Redesigning a nanobody against dihydropteroate synthase

The target is dihydropteroate synthase from Thermoanaerobacteraceae: MKSEILKIDNLSEAKNELKKLNIEDVSVAIMASKAVFCVIKLKDVHPAAANIIKQEMLALGGEAAVERGCINMSIEKSQVVIMGTLKQYLKLLSKLKMQSGYFGLDIVIKEISEKIEPLLN

The starting nanobody, numbered sequentially along its chain, is: EVQLVESGGGLVQPGGSLRLSCAASGFRIDLYLISWVRQAPGKGLEWIGRITIAGRTYYNPSLKSLVTISRDNSKNTLYLQMNSLRAEDTATYYCARQDLYDLIPGNGFDIWGQGTTVTVSS

Here is the predicted structure of the unmutated complex.
């Protein structure tokens, strides 16, 4: 038995690797977005939005790091480091849209979308 | 109520131009992917193109020189500009919404408009 580390930077590369396993196209489509990992840093995020991003990403099995003062609202803005798979980001965007009118979450949605949309190619 | 309404269809001469509109209500058009799709009489659906949340446009390669998609967020409206129209462009034109997640195969459009009919004829 041998192993290697794969560098998979986008959805097309993920699909190409999975197709080598002689897997049905529908199964490849379901799995491929789980093979693309991305870390996104956001700056100047409202602390309520930062808390929402963290809560939603944790529920999806991903992660987000926020600055210490977010929980008690002792800071006006936070950096946020989001960590997860392409699939988790896509689900995060769907979740955030439900709250898009609050705390600049519409801007967060657009920033995340700008970073991950090229990865869908 | 979540709704897409197309307008701007009609009769146009070959070689002419036409701009179609797709007005959204009940949701913000800039938070979803919106596609233009057409159906010629007796034919299947043909995807024309889409605009993404970030404002990127993607087109059917066979149509990309003839069409332009744009979005006016202040009017919550999507546009399809068509140029150099030919008889084969006669179709009902629809706009359709999907989430970015729905680009993963297996999902389709969740909201369709009623369509607007374009007839290209002398």
């Amino acid at each position: 038995m041998k192993s290697e580390i794969l560098k998979i930077d986008n959805l097309s590369e993920a699909k190409n690797e999975l197709k080598k396993l002689n897997i049905e196209d529908v199964s490849v489509a379901i799995m491929a977005s789980k093979a693309v990992f991305c870390v996104i840093k956001l700056k100047d995020v409202h602390p309520a939005a930062a808390n929402i991003i963290k809560q939603e990403m944790l529920a999806l099995g991903g992660e987000a790091a926020v600055e210490r003062g977010c929980i008690n609202m002792s800071i006006e803005k936070s950096q946020v480091v989001i960590m997860g798979t392409l699939k988790q980001y896509l689900k995060l965007l769907s979740k955030l849209k439900m709250q898009s009118g609050y705390f600049g979450l519409d801007i967060v949605i657009k920033e995340i979308s700008e970073k991950i949309e090229p990865l869908l190619n | 109520e979540v709704q897409l309404v197309e307008s701007g269809g009609g009769l146009v001469q070959p070689g002419g131009s036409l701009r179609l509109s797709c007005a959204a209500s009940g949701f913000r058009i800039d938070l979803y992917l919106i596609s233009w799709v057409r159906q010629a009489p007796g034919k299947g659906l043909e995807w024309i193109g889409r605009i993404t949340i970030a404002g990127r446009t993607y087109y059917n390669p066979s149509l990309k020189s003839l069409v332009t998609i744009s979005r006016d967020n202040s009017k919550n409206t999507l546009y399809l500009q068509m140029n150099s129209l030919r008889a084969e462009d006669t179709a009902t034109y629809y706009c359709a919404r999907q989430d970015l997640y729905d680009l993963i195969p297996g999902n389709g459009f969740d909201i369709w408009g009623q369509g607007t009919t374009v007839t290209v004829s002398s």

All structures and outcomes described here are computed predictions rather than measurements, and real binding may differ.

The first variant makes the substitution Ala54Arg in the binder's CDR2 loop, where alanine rests against the target's Glu114 and hydrogen bonds through its backbone to Glu117. It is predicted to bind far worse. No reliable pose emerges, perhaps because arginine is too bulky here despite the nearby negative charges.

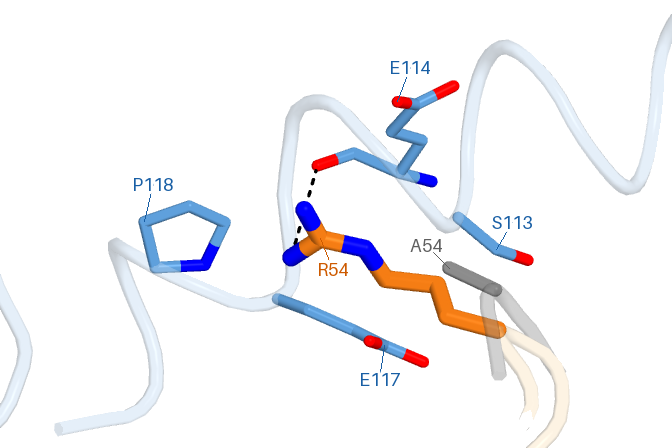
Ala54Arg beside target Ser113, Glu114, Glu117 and Pro118, with the old side chain gray, the new one orange and target residues blue. In every panel, a dashed line is a polar contact in that particular model; the text counts only contacts that most of the models share.

Tyr32Trp changes a CDR1 residue that only grazes the target's Lys97. The substitution is predicted to stabilize the complex and is carried forward. Tryptophan settles against Lys97, probably because its larger ring system covers more of the lysine's hydrocarbon stem.

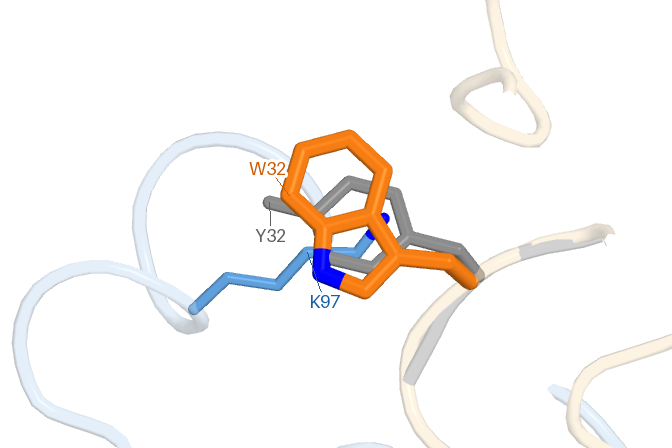
Tyr32Trp beside target Lys97.

Arg28Gln replaces a CDR1 arginine that forms a salt bridge with target Asp106 but lies near the positive Lys110. With it comes Tyr58His, at a CDR2 position without steady contact. Predicted binding is about the same, and neither is kept. Glutamine brushes target Ser100 and Asp106, histidine stays free, and binder Leu31 gains packing against Asp106 and Lys110 that may offset the lost bridge.

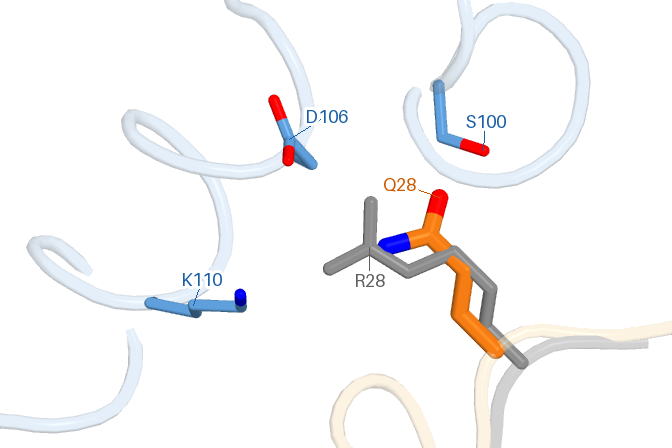
Arg28Gln with target Ser100, Asp106 and Lys110.

Arg28Asn replaces the same arginine, while Asp99Phe replaces a CDR3 aspartate that hydrogen bonds to target Ser94 and pairs with Lys97. The combination is predicted to destabilize the complex greatly. The binder has no dependable placement. Losing the aspartate's polar bonds is a plausible cause, though neither substitution is tested alone.

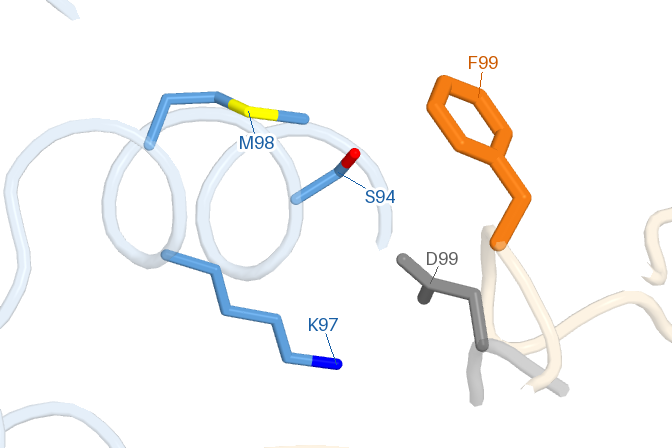
Asp99Phe with target Ser94, Lys97 and Met98.

Tyr58His now appears by itself, replacing a tyrosine with no lasting hold on the target. Predicted binding hardly moves, so tyrosine stays. Histidine just reaches target Asn121, suggesting a position too peripheral to matter much.

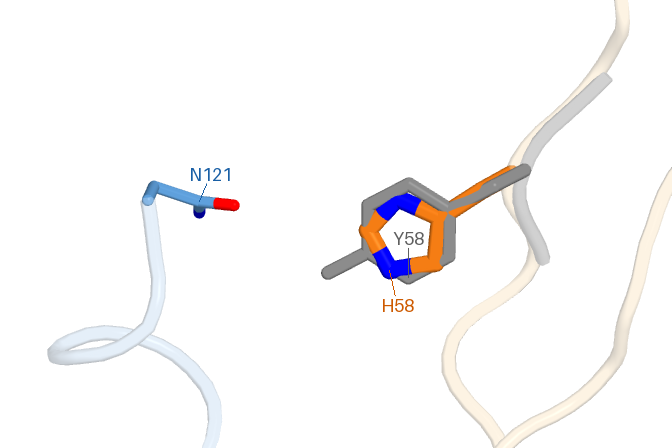
Tyr58His near target Asn121.

Arg28Gln alone replaces the arginine paired with target Asp106. It is predicted to bind about as well as the best design so far and is set aside. Glutamine skims target Ser100, Asp106 and Lys110, while binder Leu31 and Leu100 gain packing. That packing, with less repulsion from Lys110, may balance the missing salt bridge.

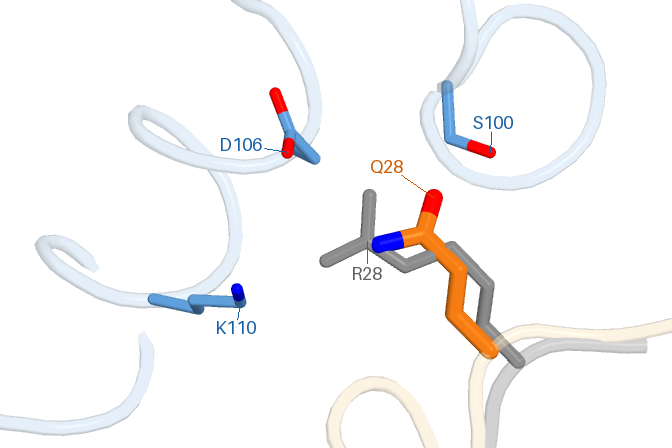
Arg28Gln near target Ser100, Asp106 and Lys110.

Ala54Ser adds a hydroxyl to the alanine beside target Glu114 and Glu117. Predicted stability is essentially unchanged, and alanine remains. Serine preserves the old contacts and adds a hydrogen bond to Glu117. A small residue seems to fit, but the new bond may only replace one made with water.

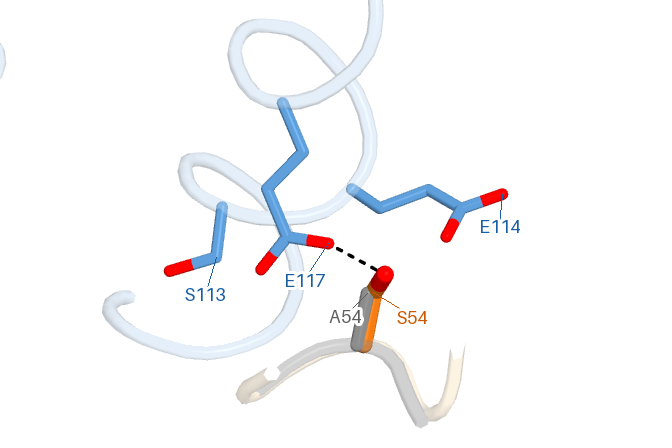
Ala54Ser with target Ser113, Glu114 and Glu117.

Arg28Lys changes the partner of target Asp106, and Tyr101His changes a CDR3 ring lying against target Leu90 and Lys91. This variant is predicted to bind worse. Lysine keeps the salt bridge, but histidine packs against Leu90 alone, and binder Arg56 loses its bridge to target Glu114. The smaller ring may be responsible, although the paired substitutions leave that open.

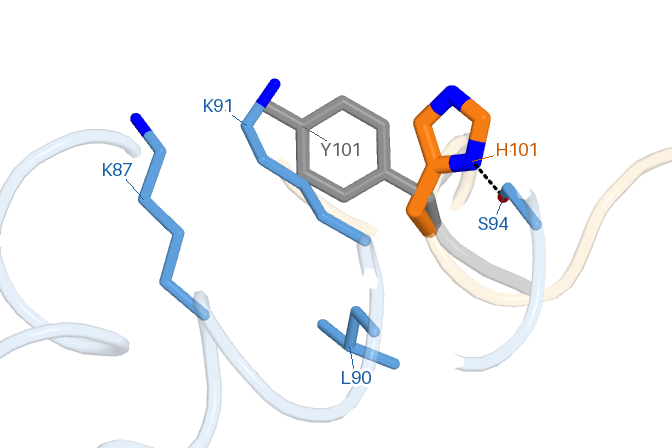
Tyr101His with target Lys87, Leu90, Lys91 and Ser94.

Leu31Tyr enlarges a CDR1 leucine that touches target Ile109 and makes a backbone hydrogen bond to Lys97. The prediction is for much worse binding. No trustworthy pose results, possibly because the rigid ring cannot fit the leucine's space.

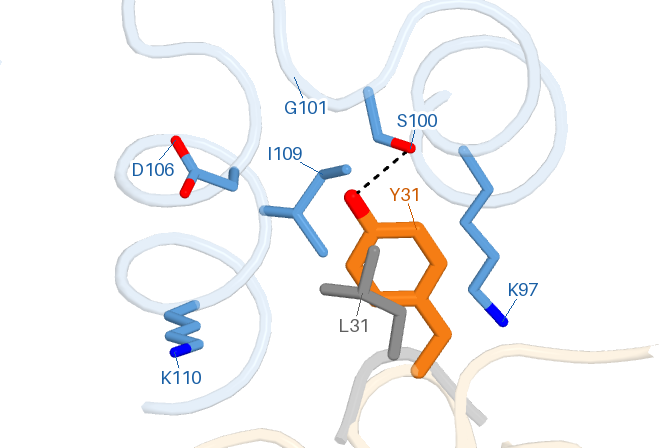
Leu31Tyr among target residues including Lys97, Asp106, Ile109 and Lys110.

Arg56Tyr replaces a CDR2 arginine that bridges to target Glu114 and Glu117 and touches Pro118, while Tyr101Glu replaces the ring on Leu90 and Lys91. Together they leave predicted binding about level and are not adopted. The new tyrosine lies against Glu117. The glutamate retains Leu90, forms a salt bridge with Lys91 and hydrogen bonds to target Ser94, so gains and losses may cancel.

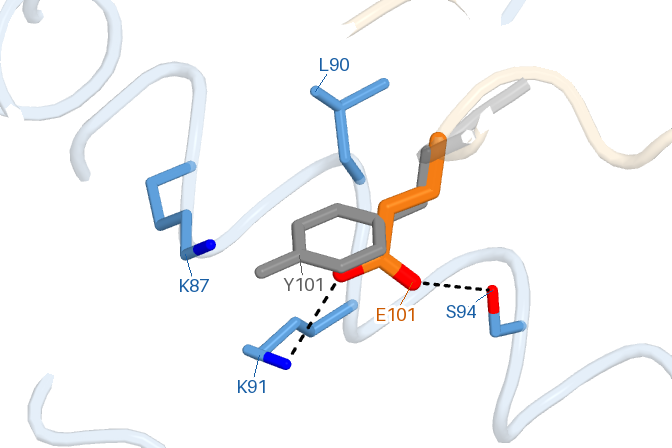
Tyr101Glu with target Lys87, Leu90, Lys91 and Ser94.

Asp30Asn neutralizes the CDR1 partner of target Lys110, and Tyr101Arg puts a positive charge in place of the ring on Leu90 and Lys91. The pair is predicted to destabilize the complex severely. Asparagine makes no steady contact, and arginine holds only Leu90. The lost salt bridge and repulsion from nearby target lysines could both contribute.

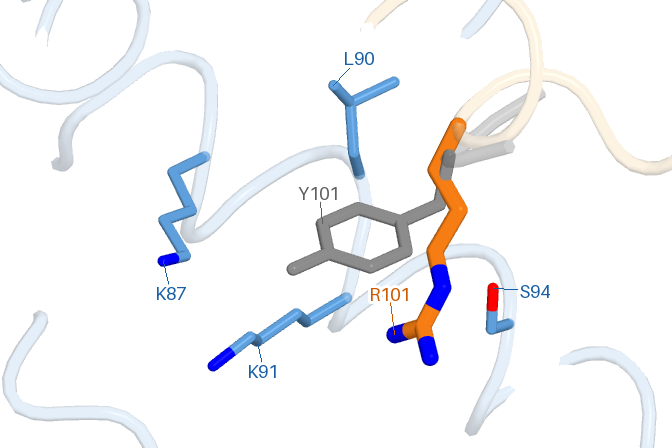
Tyr101Arg with target Lys87, Leu90, Lys91 and Ser94.

Tyr101Thr trades that same ring for a short, branched side chain. It is predicted to bind far worse. Threonine scarcely reaches target Leu90 and Ser94, and binder Leu100 loses its packing against target Glu117 and Leu120. Threonine is probably too short to cover this surface and support its neighbor.

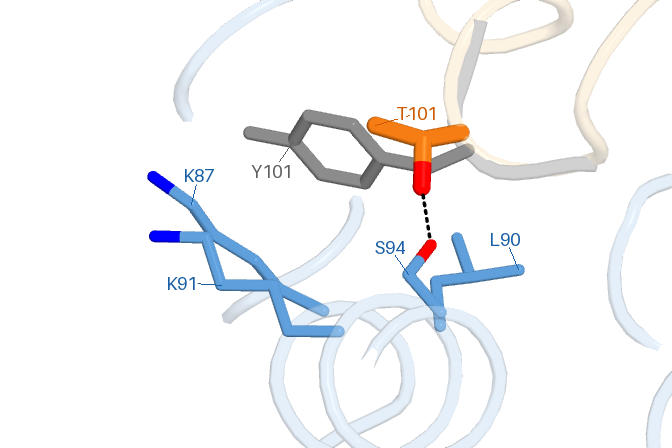
Tyr101Thr with target Lys87, Leu90, Lys91 and Ser94.

Tyr101Phe removes only the hydroxyl from the ring on target Leu90 and Lys91. The variant is predicted to bind worse than the best design so far, which still carries just Tyr32Trp. Phenylalanine keeps that packing and adds target Lys87, so the contacts do not explain the decline.

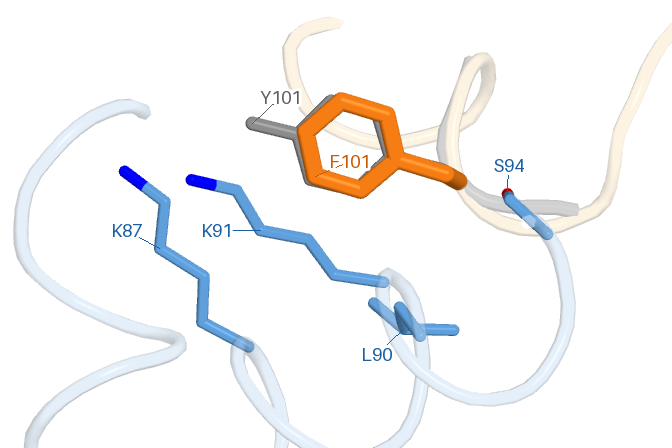
Tyr101Phe with target Lys87, Leu90, Lys91 and Ser94.

Pro105Val alters a CDR3 proline that has no steady target contact in the best design so far. It is predicted to bind better and joins Tyr32Trp. Valine only lightly touches target Ala29 and Ile30, while binder Leu100 loses contact with Glu117. The benefit may come from freeing the loop's backbone, since the new contacts are slight.

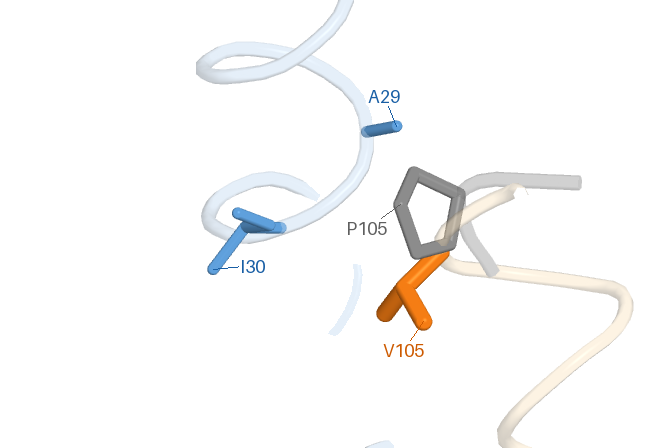
Pro105Val near target Ala29 and Ile30.

Arg56Tyr again replaces the arginine on target Glu114, Glu117 and Pro118, now alongside Ile104Val, which shortens a CDR3 residue touching target Leu11, Leu90 and Leu120. The combination is predicted to stabilize the complex, and both are kept. Tyrosine rests on Glu117, and valine retains Leu90 and Leu120. These reduced contacts offer no clear explanation, and neither substitution can take the credit alone.

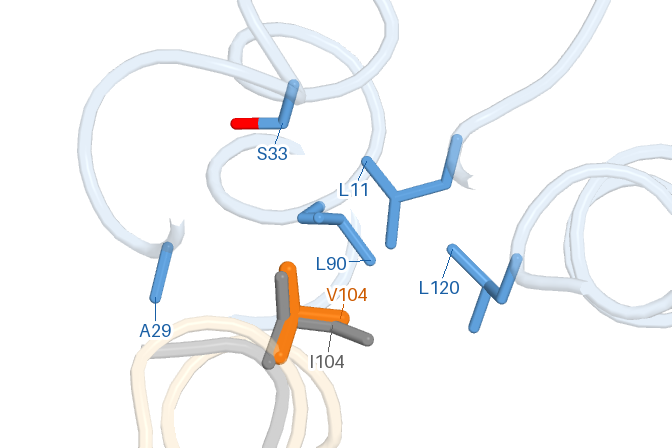
Ile104Val with target Leu11, Ala29, Ser33, Leu90 and Leu120.

Trp32Tyr reverts the residue lying on target Lys97, and Tyr101Glu replaces a ring that now covers target Lys87, Leu90 and Lys91. Predicted binding is worse, so both are dropped. Tyrosine still meets Lys97, and glutamate touches Leu90 and pairs with Lys91, but binder Asp99 loses its salt bridge to Lys97. Tryptophan may help position that lysine, though either substitution could be responsible.

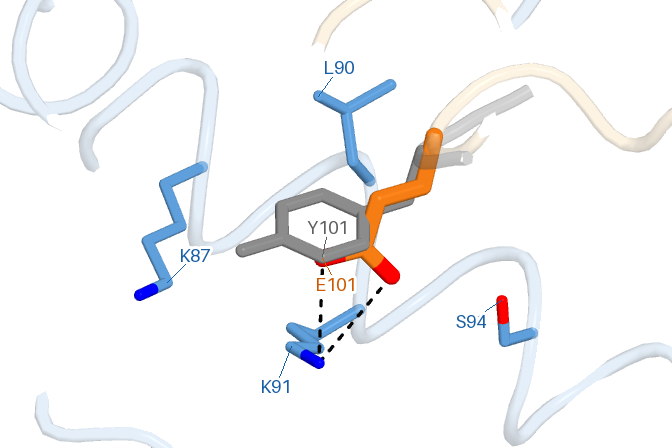
Tyr101Glu beside target Lys87, Leu90, Lys91 and Ser94.

Leu31Ala trims the leucine against target Lys97 and Ile109, while Asp99His replaces the aspartate bonded to Ser94 and Lys97. This variant is predicted to bind much worse. It yields no convincing pose, plausibly because both packing and charge pairing around Lys97 are removed.

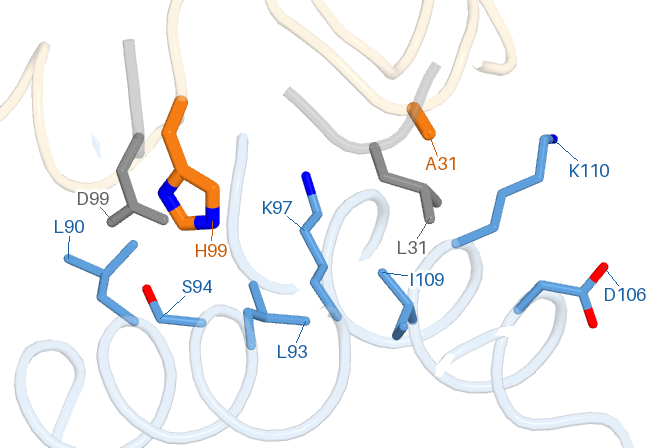
Leu31Ala and Asp99His among target residues including Ser94, Lys97 and Ile109.

The best design overall carries Tyr32Trp, Arg56Tyr, Ile104Val and Pro105Val, and is predicted to bind far better than the starting nanobody: EVQLVESGGGLVQPGGSLRLSCAASGFRIDLWLISWVRQAPGKGLEWIGRITIAGYTYYNPSLKSLVTISRDNSKNTLYLQMNSLRAEDTATYYCARQDLYDLVVGNGFDIWGQGTTVTVSS

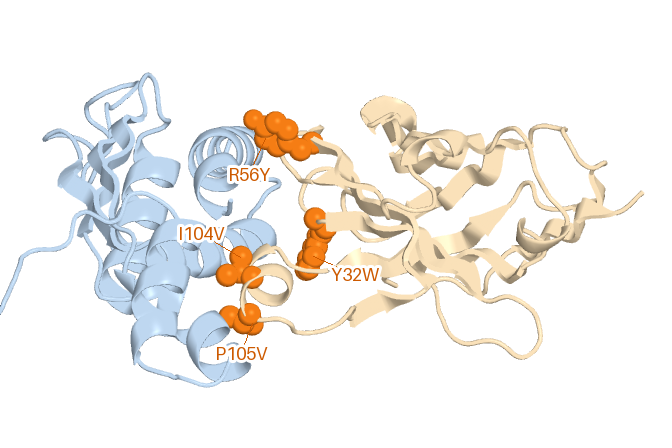
The final complex, with the target pale blue, the binder pale orange and side chains that differ from the start as orange spheres.

The predictions favor a binder that pairs with the charges on this target's helices and covers their leucines. Acidic binder residues at 30 and 99 meet target Lys110 and Lys97, with leucine at 31 and tryptophan at 32 also packing against Lys97. Binder Thr52, Ile53 and a small residue at 54 hydrogen bond to target Glu117. In CDR3, Leu100 and Val104 cover target Leu90 and Leu120, and tyrosine is the preferred residue at 101, across target Lys87, Leu90 and Lys91. Valine is favored over proline at 105, and tyrosine at 56 is favored together with valine at 104.

The binder tolerates glutamine at 28 and histidine at 58 without predicted gain. The predictions argue against arginine at 54, tyrosine at 31, and threonine or phenylalanine at 101. They also discourage removing the negative charge at 30 or 99, or placing histidine or arginine at 101, although that evidence comes only from paired substitutions.